Target, a carboxypeptidase regulatory-like domain-containing protein from Xanthomonadales: MLHRRRLATLLLCSVLGAGSAHAQSSTLIGTTSDASTHEPLAGVRMTARGANGGTPTTVATDSSGNYRLTDLAPGTYTLQWDKPGYFTFVRADVQVRPNRTLRVNTELLPMAQSD

Starting antibody Fv, numbered sequentially along each chain: VH: QVQLVQSGAEVKKPGSSVKVSCKASGGPYGNLAIGWVRQAPGQGLEWVGSVIRVLGTINYARKFQGRVTITADKSSNIAYMELTSLRFEDTAVYYCARELLKIRDFDPDKYYAVMDVWGQGTTVTVSS VL: QSALTQPPSASGSPGQSVTISCTGTYNDVELADTISWYQQHAGKVPKLMIFEVNKRASGVPDRFSGSKSGNTASLTVSGLQAEDEADYYCSSYDPNTGTTVFGGGTKLTVL

This is the structural model for those sequences.
């Protein structure tokens, strides 16, 4: 009896949340590399900030320099890339269309270089 | 390699206007954040203003507000600085420079910029 | 509107060290992370040397160093060489205007 009530409550909450919030969702992917060596950069933090002032979403690049951000609401975004030892890259006015995958590849400039 | 190439020297009369161009080429950071700095003969560097398109900001030094307009053309990677109501003391070399940004605390309102690549300069002479 | 004060000149002999100061006018202005230094040889374009107080730009020799104490930043050129003869400008963000400012410049002469 407790498992049936708990399962029914969880299913109802899941259906209400999923059905109303994400009828149109989108994906943002890309690679990030060093602008001087062109090698992929791991651990780059990409922050997506919607124009409507919602909570920013942050992901990091993997060992191959790839990032993936799913379940984005459609809209206009400002994207920001950060990594220790690199200057910040910002891309404004990024249009995220409903039910689309958008690719944004980026190069970061190192702040200091050896000879 | 990023390069900034500016338009040629200009001779202007007092009361007229000048528009200097700055074309960025050769790299991923060469086209979106441009500062303008002038240097009168025998004088120091004086910041005129900056366009930081990705942050939606254009800032002018207080001294030039009302006489200067700085713009950037997305499609051509060219920034412009226009100075109006020219005076003899506006005679200077006008530089454009690429601005590199470091945003603090993951907040685009908390940043600084440094000018790492400079154009060759454009001499503007204001004379009768 | 310069809010940064530099001595107009400095000098030293080859092999010596010279320090150029850059002092903010506003005591509540933060200089910690935004100070940069530019070198300009006569007739040449400025070159970024130091940023974030003490970080060297690409290709800048170790003998150029930056520091800050209180409201004063310093550029130190050690092992002074003839090619170091140039004008040096500090630069910072000005929170009162939301703008970049340059110091008045220091002419460094190598004796």
């Amino acid at each position: 009896m407790l498992h049936r009530r708990r399962l029914a409550t969880l299913l109802l909450c899941s259906v209400l949340g999923a059905g109303s919030a994400h009828a149109q969702s989108s994906t943002l992917i890309g690679t990030t590399s060093d602008a001087s060596t062109h090698e992929p950069l791991a651990g780059v933090r990409m922050t997506a900030r919607g124009a409507n002032g919602g909570t920013p979403t942050t992901v990091a690049t993997d060992s191959s320099g790839n990032y993936r951000l799913t379940d984005l609401a459609p809209g206009t975004y400002t994207l920001q890339w950060d990594k220790p030892g690199y200057f910040t890259f910002v891309r404004a006015d990024v249009q995220v269309r409903p039910n689309r995958t958008l690719r944004v590849n980026t190069e970061l400039l190192p702040m200091a270089q050896s000879d | 390699q990023v390069q900034l190439v500016q338009s040629g020297a200009e001779v202007k009369k007092p009361g007229s206007s000048v528009k200097v161009s700055c074309k960025a080429s050769g790299g991923p950071y060469g086209n979106l954040a441009i500062g303008w700095v002038r240097q009168a003969p025998g004088q120091g560097l004086e910041w005129v203003g900056s366009v930081i398109r990705v942050l939606g900001t254009i800032n002018y030094a207080r001294k030039f507000q009302g006489r200067v307009t700085i713009t950037a053309d997305k499609s051509s990677n060219i920034a412009y600085m226009e100075l109006t109501s020219l005076r003899f003391e506006d005679t200077a070399v006008y530089y454009c420079a690429r601005e590199l940004l470091k945003i603090r605390d993951f907040d685009p309102d908390k940043y600084y910029a440094v000018m790492d690549v400079w154009g060759q300069g454009t001499t503007v002479t204001v004379s009768s | 509107q310069s809010a940064l004060t530099q001595p107009p000149s400095a000098s030293g002999s080859p092999g010596q060290s010279v320090t150029i100061s850059c002092t903010g006018t506003y005591n509540d202005v933060e200089l910690a992370d935004t100070i940069s230094w530019y070198q300009q040889h006569a007739g040449k374009v400025p070159k970024l040397m130091i940023f974030e107080v003490n970080k060297r730009a690409s290709g800048v020799p170790d003998r150029f160093s930056g520091s800050k104490s209180g409201n004063t930043a310093s550029l130190t050129v050690s092992g002074l060489q003839a090619e170091d003869e140039a004008d040096y400008y500090c630069s910072s963000y000005d929170p009162n205007t939301g703008t970049t400012v340059f110091g008045g410049g220091t002419k460094l002469t190598v004796l």

The site spans strands and loops, centring on target Y86 to V90 and nearby L108 to M111. Heavy-chain Y29, L100 and V114 and light-chain F51 cover a hydrophobic patch around target F87, F89 and L109, while heavy-chain V54 and L55 meet target V90. CDR-H3 hydrogen-bonds to target Y86 and T88 and reaches a charged flank formed by R45, R49 and D82.

Every structure and outcome here comes from computer prediction, not from experiment.

## Variant 1

Heavy-chain L100I/Y112W with light-chain R56Q sharply reduces predicted binding, and the starting design remains the current lead. Heavy-chain L100 lies against target F87 and L109, whereas the other two positions only graze the area around target M111. Isoleucine branches closer to the backbone and may fit the patch poorly, but the variant has no reliable pose and any of the mutations could be responsible.

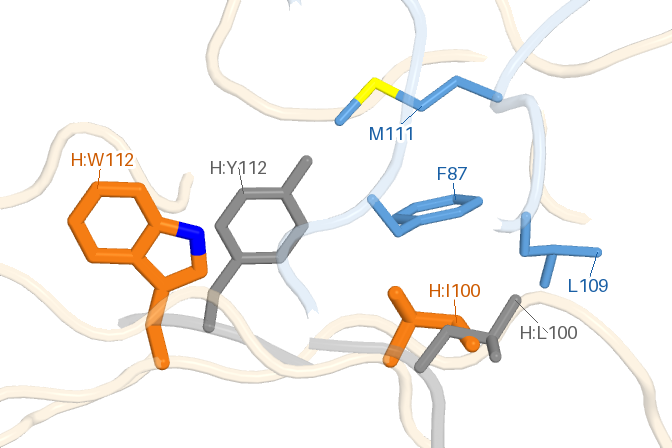
Heavy-chain L100I/Y112W near target F87, L109 and M111, with old side chains gray, new ones orange and target residues blue. Each close-up shows one of several predicted models, with close polar atoms joined by dashes; the description keeps to bonds found in a majority of the models.

## Variant 2

Heavy-chain N31G improves predicted binding and becomes the current lead. Neither residue makes a lasting contact with the target. However, heavy-chain Y29 gains contact with target T88, and heavy-chain K102 gains a hydrogen bond to the target K83 backbone. Glycine's flexibility may let CDR-H1 settle more closely.

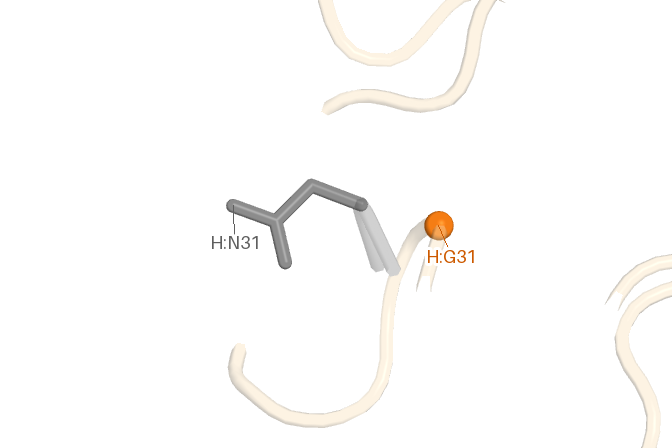
Heavy-chain N31G, with no target residue near enough to draw.

## Variant 3

With heavy-chain Y29R/L100V/D116V, the model finds binding far less likely, so the lead stands. Heavy-chain Y29 nestles among target F87, T88, F89, L108 and L109 and hydrogen-bonds to the F87 and L109 backbones. Arginine would bring charge into this hydrophobic patch, while valine shortens heavy-chain L100 on the same surface. Heavy-chain D116 has no persistent contact. No dependable pose emerges to test these explanations.

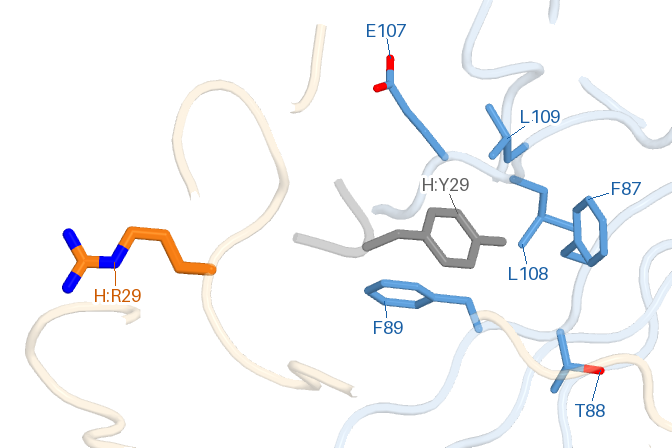
Heavy-chain Y29R overlaid on the lead's pose, near target F87 to F89 and E107 to L109.

## Variant 4

Heavy-chain E99A leaves predicted binding essentially unchanged and is not kept. Neither side chain engages the target. The backbone hydrogen bond from heavy-chain F106 to target R49 disappears, which suggests that it contributes little.

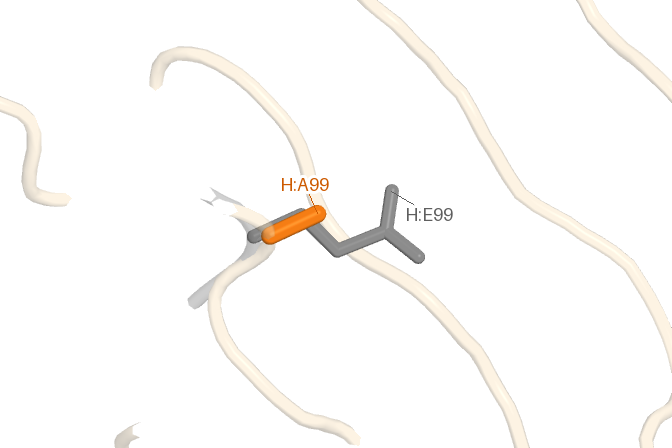
Heavy-chain E99A, with no target residue within drawing range.

## Variant 5

Heavy-chain L32I reduces predicted binding and is dropped. Both isomers touch target F89, but contacts are lost elsewhere: heavy-chain L55 with target V90, heavy-chain K102 with the target K83 backbone, and light-chain F51 with target A112. In this background, the altered branching may shift how the Fv sits.

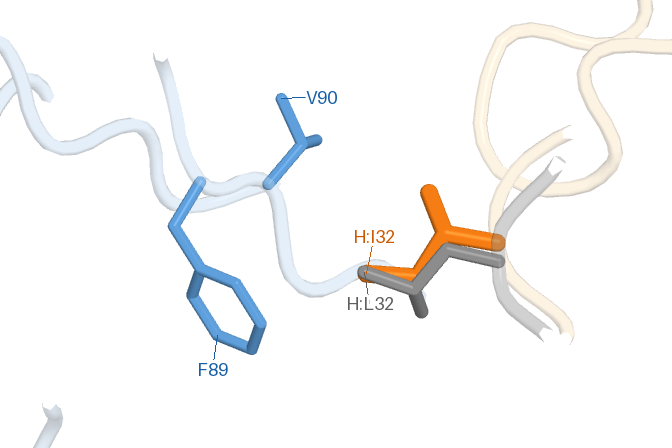
Heavy-chain L32I beside target F89 and V90.

## Variant 6

Heavy-chain G30A/L55F with light-chain L31F is more likely to bind, by the model, and takes over as the current lead. Only heavy-chain position 55 consistently touches the target, meeting V90 both before and after. Heavy-chain P28 also gains contact with target F89. The aromatic ring may cover the valine better, or alanine may steady CDR-H1, but the effects cannot be separated.

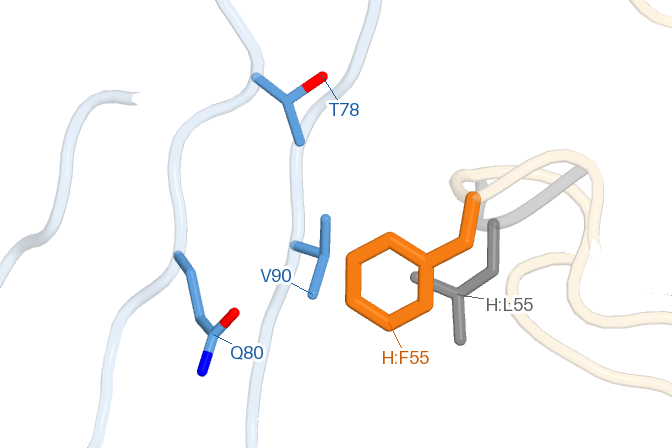
Heavy-chain L55F near target T78, Q80 and V90.

## Variant 7

Predicted binding falls steeply with heavy-chain V54W/L100N/F106W, which is discarded. Tryptophan may be too bulky where heavy-chain V54 meets target V90, and asparagine would put a polar amide against target F87 and L109. Heavy-chain F106 only brushes target R45 in the lead. The model cannot place the variant with confidence, so the cause stays open.

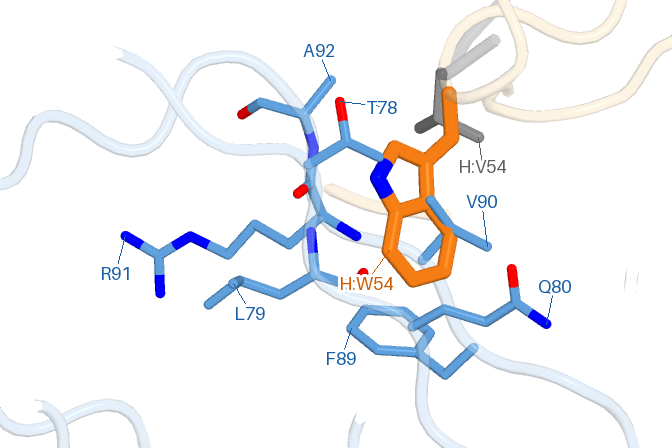
Heavy-chain V54W overlaid on the lead's pose, near target T78 to Q80 and F89 to A92.

## Variant 8

Heavy-chain I103R with light-chain T34Y improves predicted binding, and both are carried forward. The arginine keeps the backbone hydrogen bond to target T88 but trades isoleucine's side-chain contact there for a salt bridge with target D82. It also approaches target R45 and R49, whose like charges may offset the benefit. Light-chain position 34 stays clear of the target, while heavy-chain Y29 and Y111 gain contacts with target F87 and Q80, respectively. Neither mutation can be credited alone.

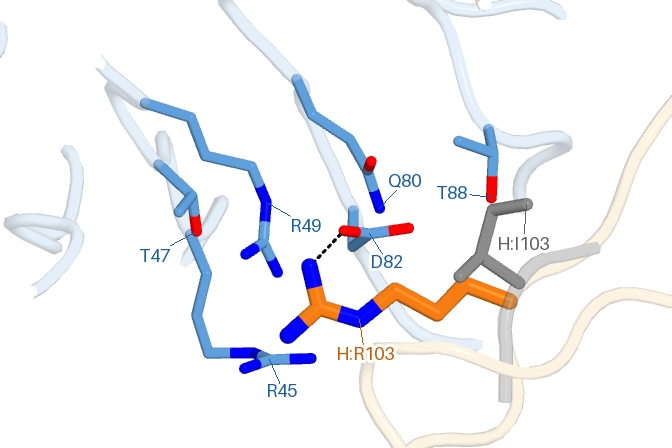
Heavy-chain I103R among target R45, T47, R49, Q80, D82 and T88.

## Variant 9

Heavy-chain F55L with light-chain F51A/A57Q is much less likely to bind, by the model, and the lead holds. No trustworthy pose is found. Leucine at heavy-chain 55 already reaches target V90 in earlier leads, and light-chain A57 merely skims target Q113. That makes light-chain F51A the likeliest cause, since it removes a ring resting on target F87 and M111.

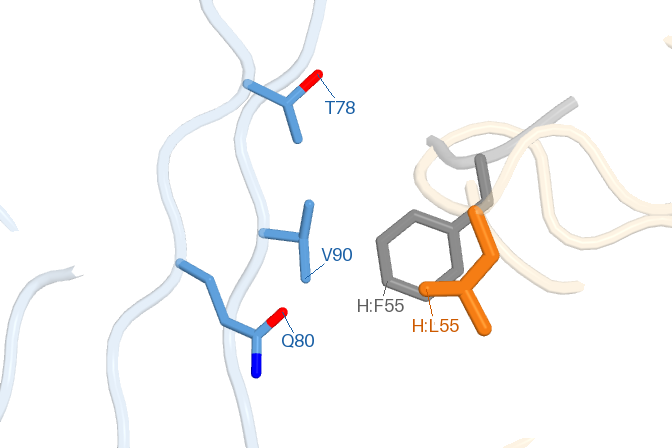
Heavy-chain F55L overlaid on the lead's pose, near target T78, Q80 and V90.

## Variant 10

Heavy-chain L32I, now on the newer lead, makes no appreciable difference to predicted binding and is not adopted. Contact with target F89 persists, this time without losses elsewhere. The mutation's cost appears to depend on its background, and it helps in neither.

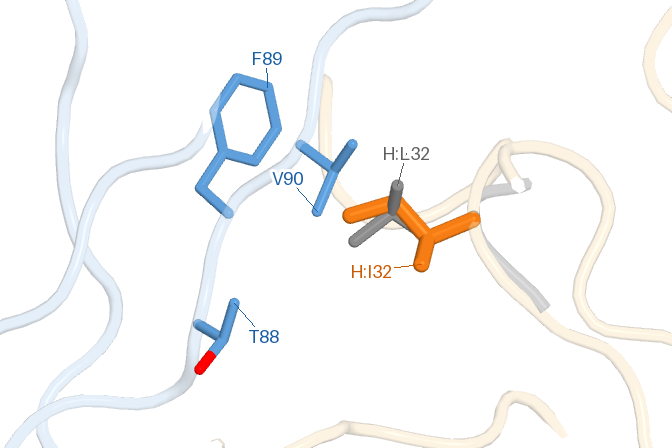
Heavy-chain L32I near target T88, F89 and V90.

## Variant 11

Heavy-chain Y29I/K102Y with light-chain A57T greatly reduces predicted binding, leaving the lead in place. Isoleucine is hydrophobic but lacks the ring and hydroxyl that heavy-chain Y29 offers the patch around target L109. Tyrosine may be unable to reproduce the hydrogen bonds from heavy-chain K102 to the target K83 and Y86 backbones. Light-chain A57 is peripheral. With the pose uncertain, these remain inferences.

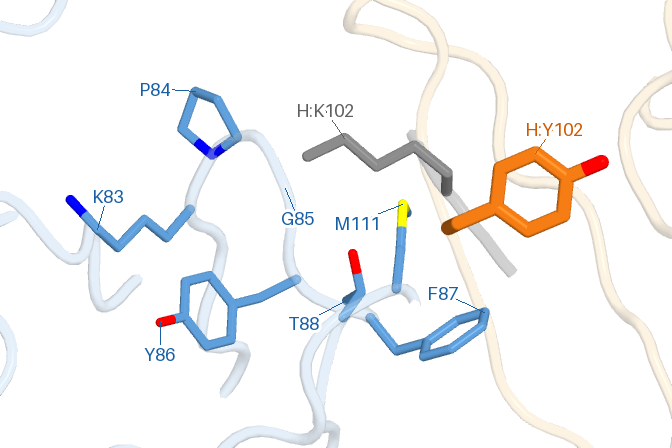
Heavy-chain K102Y beside target K83 to T88 and M111.

## Variant 12

Predicted binding holds level with heavy-chain Y112F, so the lead keeps its tyrosine. Either ring only glances off target M111, and the hydroxyl appears dispensable. Light-chain S58 gains contact with target Q113, to no evident benefit.

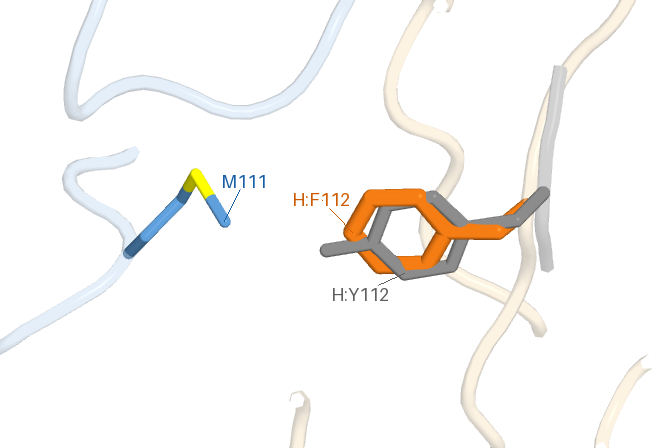
Heavy-chain Y112F near target M111.

## Variant 13

Heavy-chain R103E with light-chain S58D causes a large drop in predicted binding and is set aside. Glutamate might suit target R45 and R49, but it would replace the salt bridge to target D82 with repulsion. Light-chain S58D adds another acid at the rim, near target Q113. The model settles on no clear pose, and either mutation could contribute.

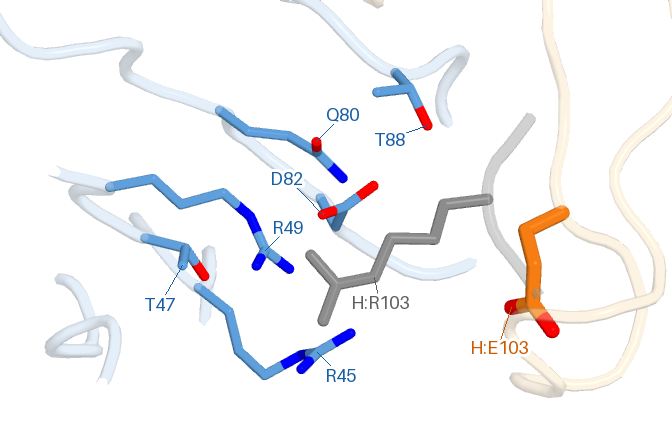
Heavy-chain R103E overlaid on the lead's pose, among target R45, T47, R49, Q80, D82 and T88.

## Variant 14

Heavy-chain R53P/R103I/R104S improves predicted binding and becomes the current lead. The restored isoleucine regains side-chain contact with target T88 and keeps the backbone hydrogen bond. The salt bridge to target D82 goes, as do the contacts between heavy-chain Y111 and target Q80, so neither seems essential. Heavy-chain positions 53 and 104 make no stable contact before or after. Shedding positive charge may ease repulsion from target R45 and R49, though proline could also help by shaping CDR-H2.

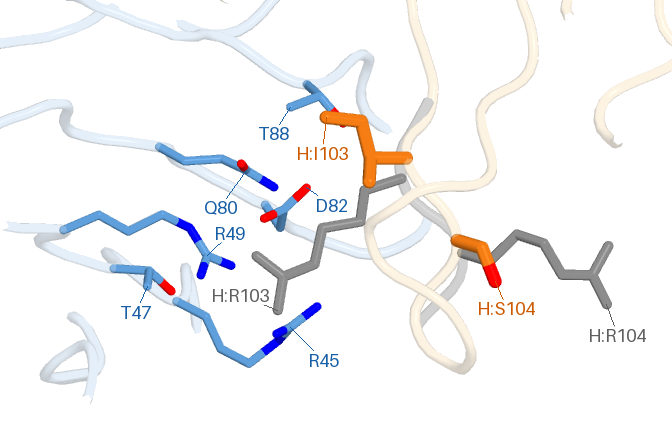
Heavy-chain R103I/R104S near target R45, T47, R49, Q80, D82 and T88.

## Variant 15

Heavy-chain Y29K/L100I with light-chain F51W makes binding far less likely in the model and is not kept. All three positions line the hydrophobic patch around target F87, L109 and M111. Lysine adds charge, isoleucine changes shape and tryptophan adds bulk, so each could disturb the fit. No convincing pose remains to distinguish them.

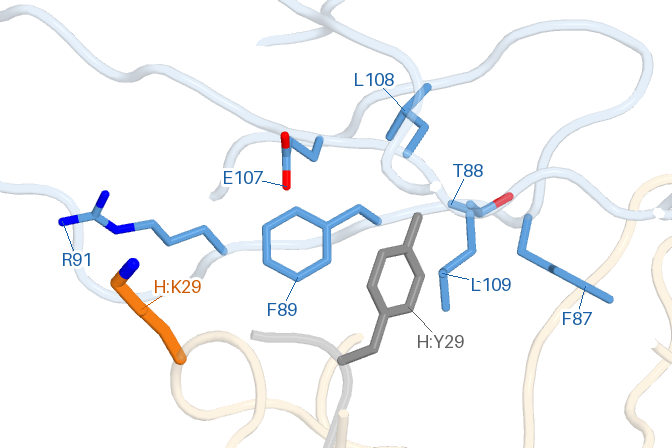
Heavy-chain Y29K overlaid on the lead's pose, near target F87 to F89, R91 and E107 to L109.

## What the predictions favor

The best design is variant 14, carrying heavy-chain G30A/N31G/R53P/L55F/R104S and light-chain L31F/T34Y. Its modelled interface is confident, and its predicted binding is far better than the starting design's.

Final sequence: VH: QVQLVQSGAEVKKPGSSVKVSCKASGGPYAGLAIGWVRQAPGQGLEWVGSVIPVFGTINYARKFQGRVTITADKSSNIAYMELTSLRFEDTAVYYCARELLKISDFDPDKYYAVMDVWGQGTTVTVSS VL: QSALTQPPSASGSPGQSVTISCTGTYNDVEFADYISWYQQHAGKVPKLMIFEVNKRASGVPDRFSGSKSGNTASLTVSGLQAEDEADYYCSSYDPNTGTTVFGGGTKLTVL

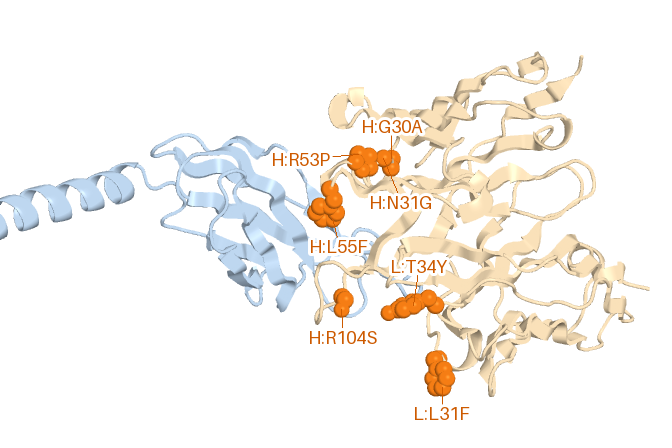
The final complex, with the target pale blue, the binder pale orange and side chains that differ from the start as orange spheres.

The predictions favor close hydrophobic coverage of target F87, F89, L108, L109 and M111, with tyrosine at heavy-chain 29, leucine at 100, valine at 114 and phenylalanine at light-chain 51. Heavy-chain P28, L32, V54 and F55 extend this nonpolar cover across target F89, V90 and A92.

CDR-H3 supplies much of the polar fit. Heavy-chain L101 and I103 hydrogen-bond through their backbones to target T88, while lysine at 102 reaches the target K83 and Y86 backbones. At the edges, salt bridges pair heavy-chain D105 with target R45 and heavy-chain K74 with target D93, although neither is tested directly.

Glycine at heavy-chain 31 is the only isolated improvement, and every improved variant includes a mutation outside direct contact, so positions supporting the loops merit exploration. The predictions argue against replacing heavy-chain Y29, L100 or K102 or light-chain F51, and against an acid at heavy-chain 103, with the caveat that each of these is tried only alongside other mutations.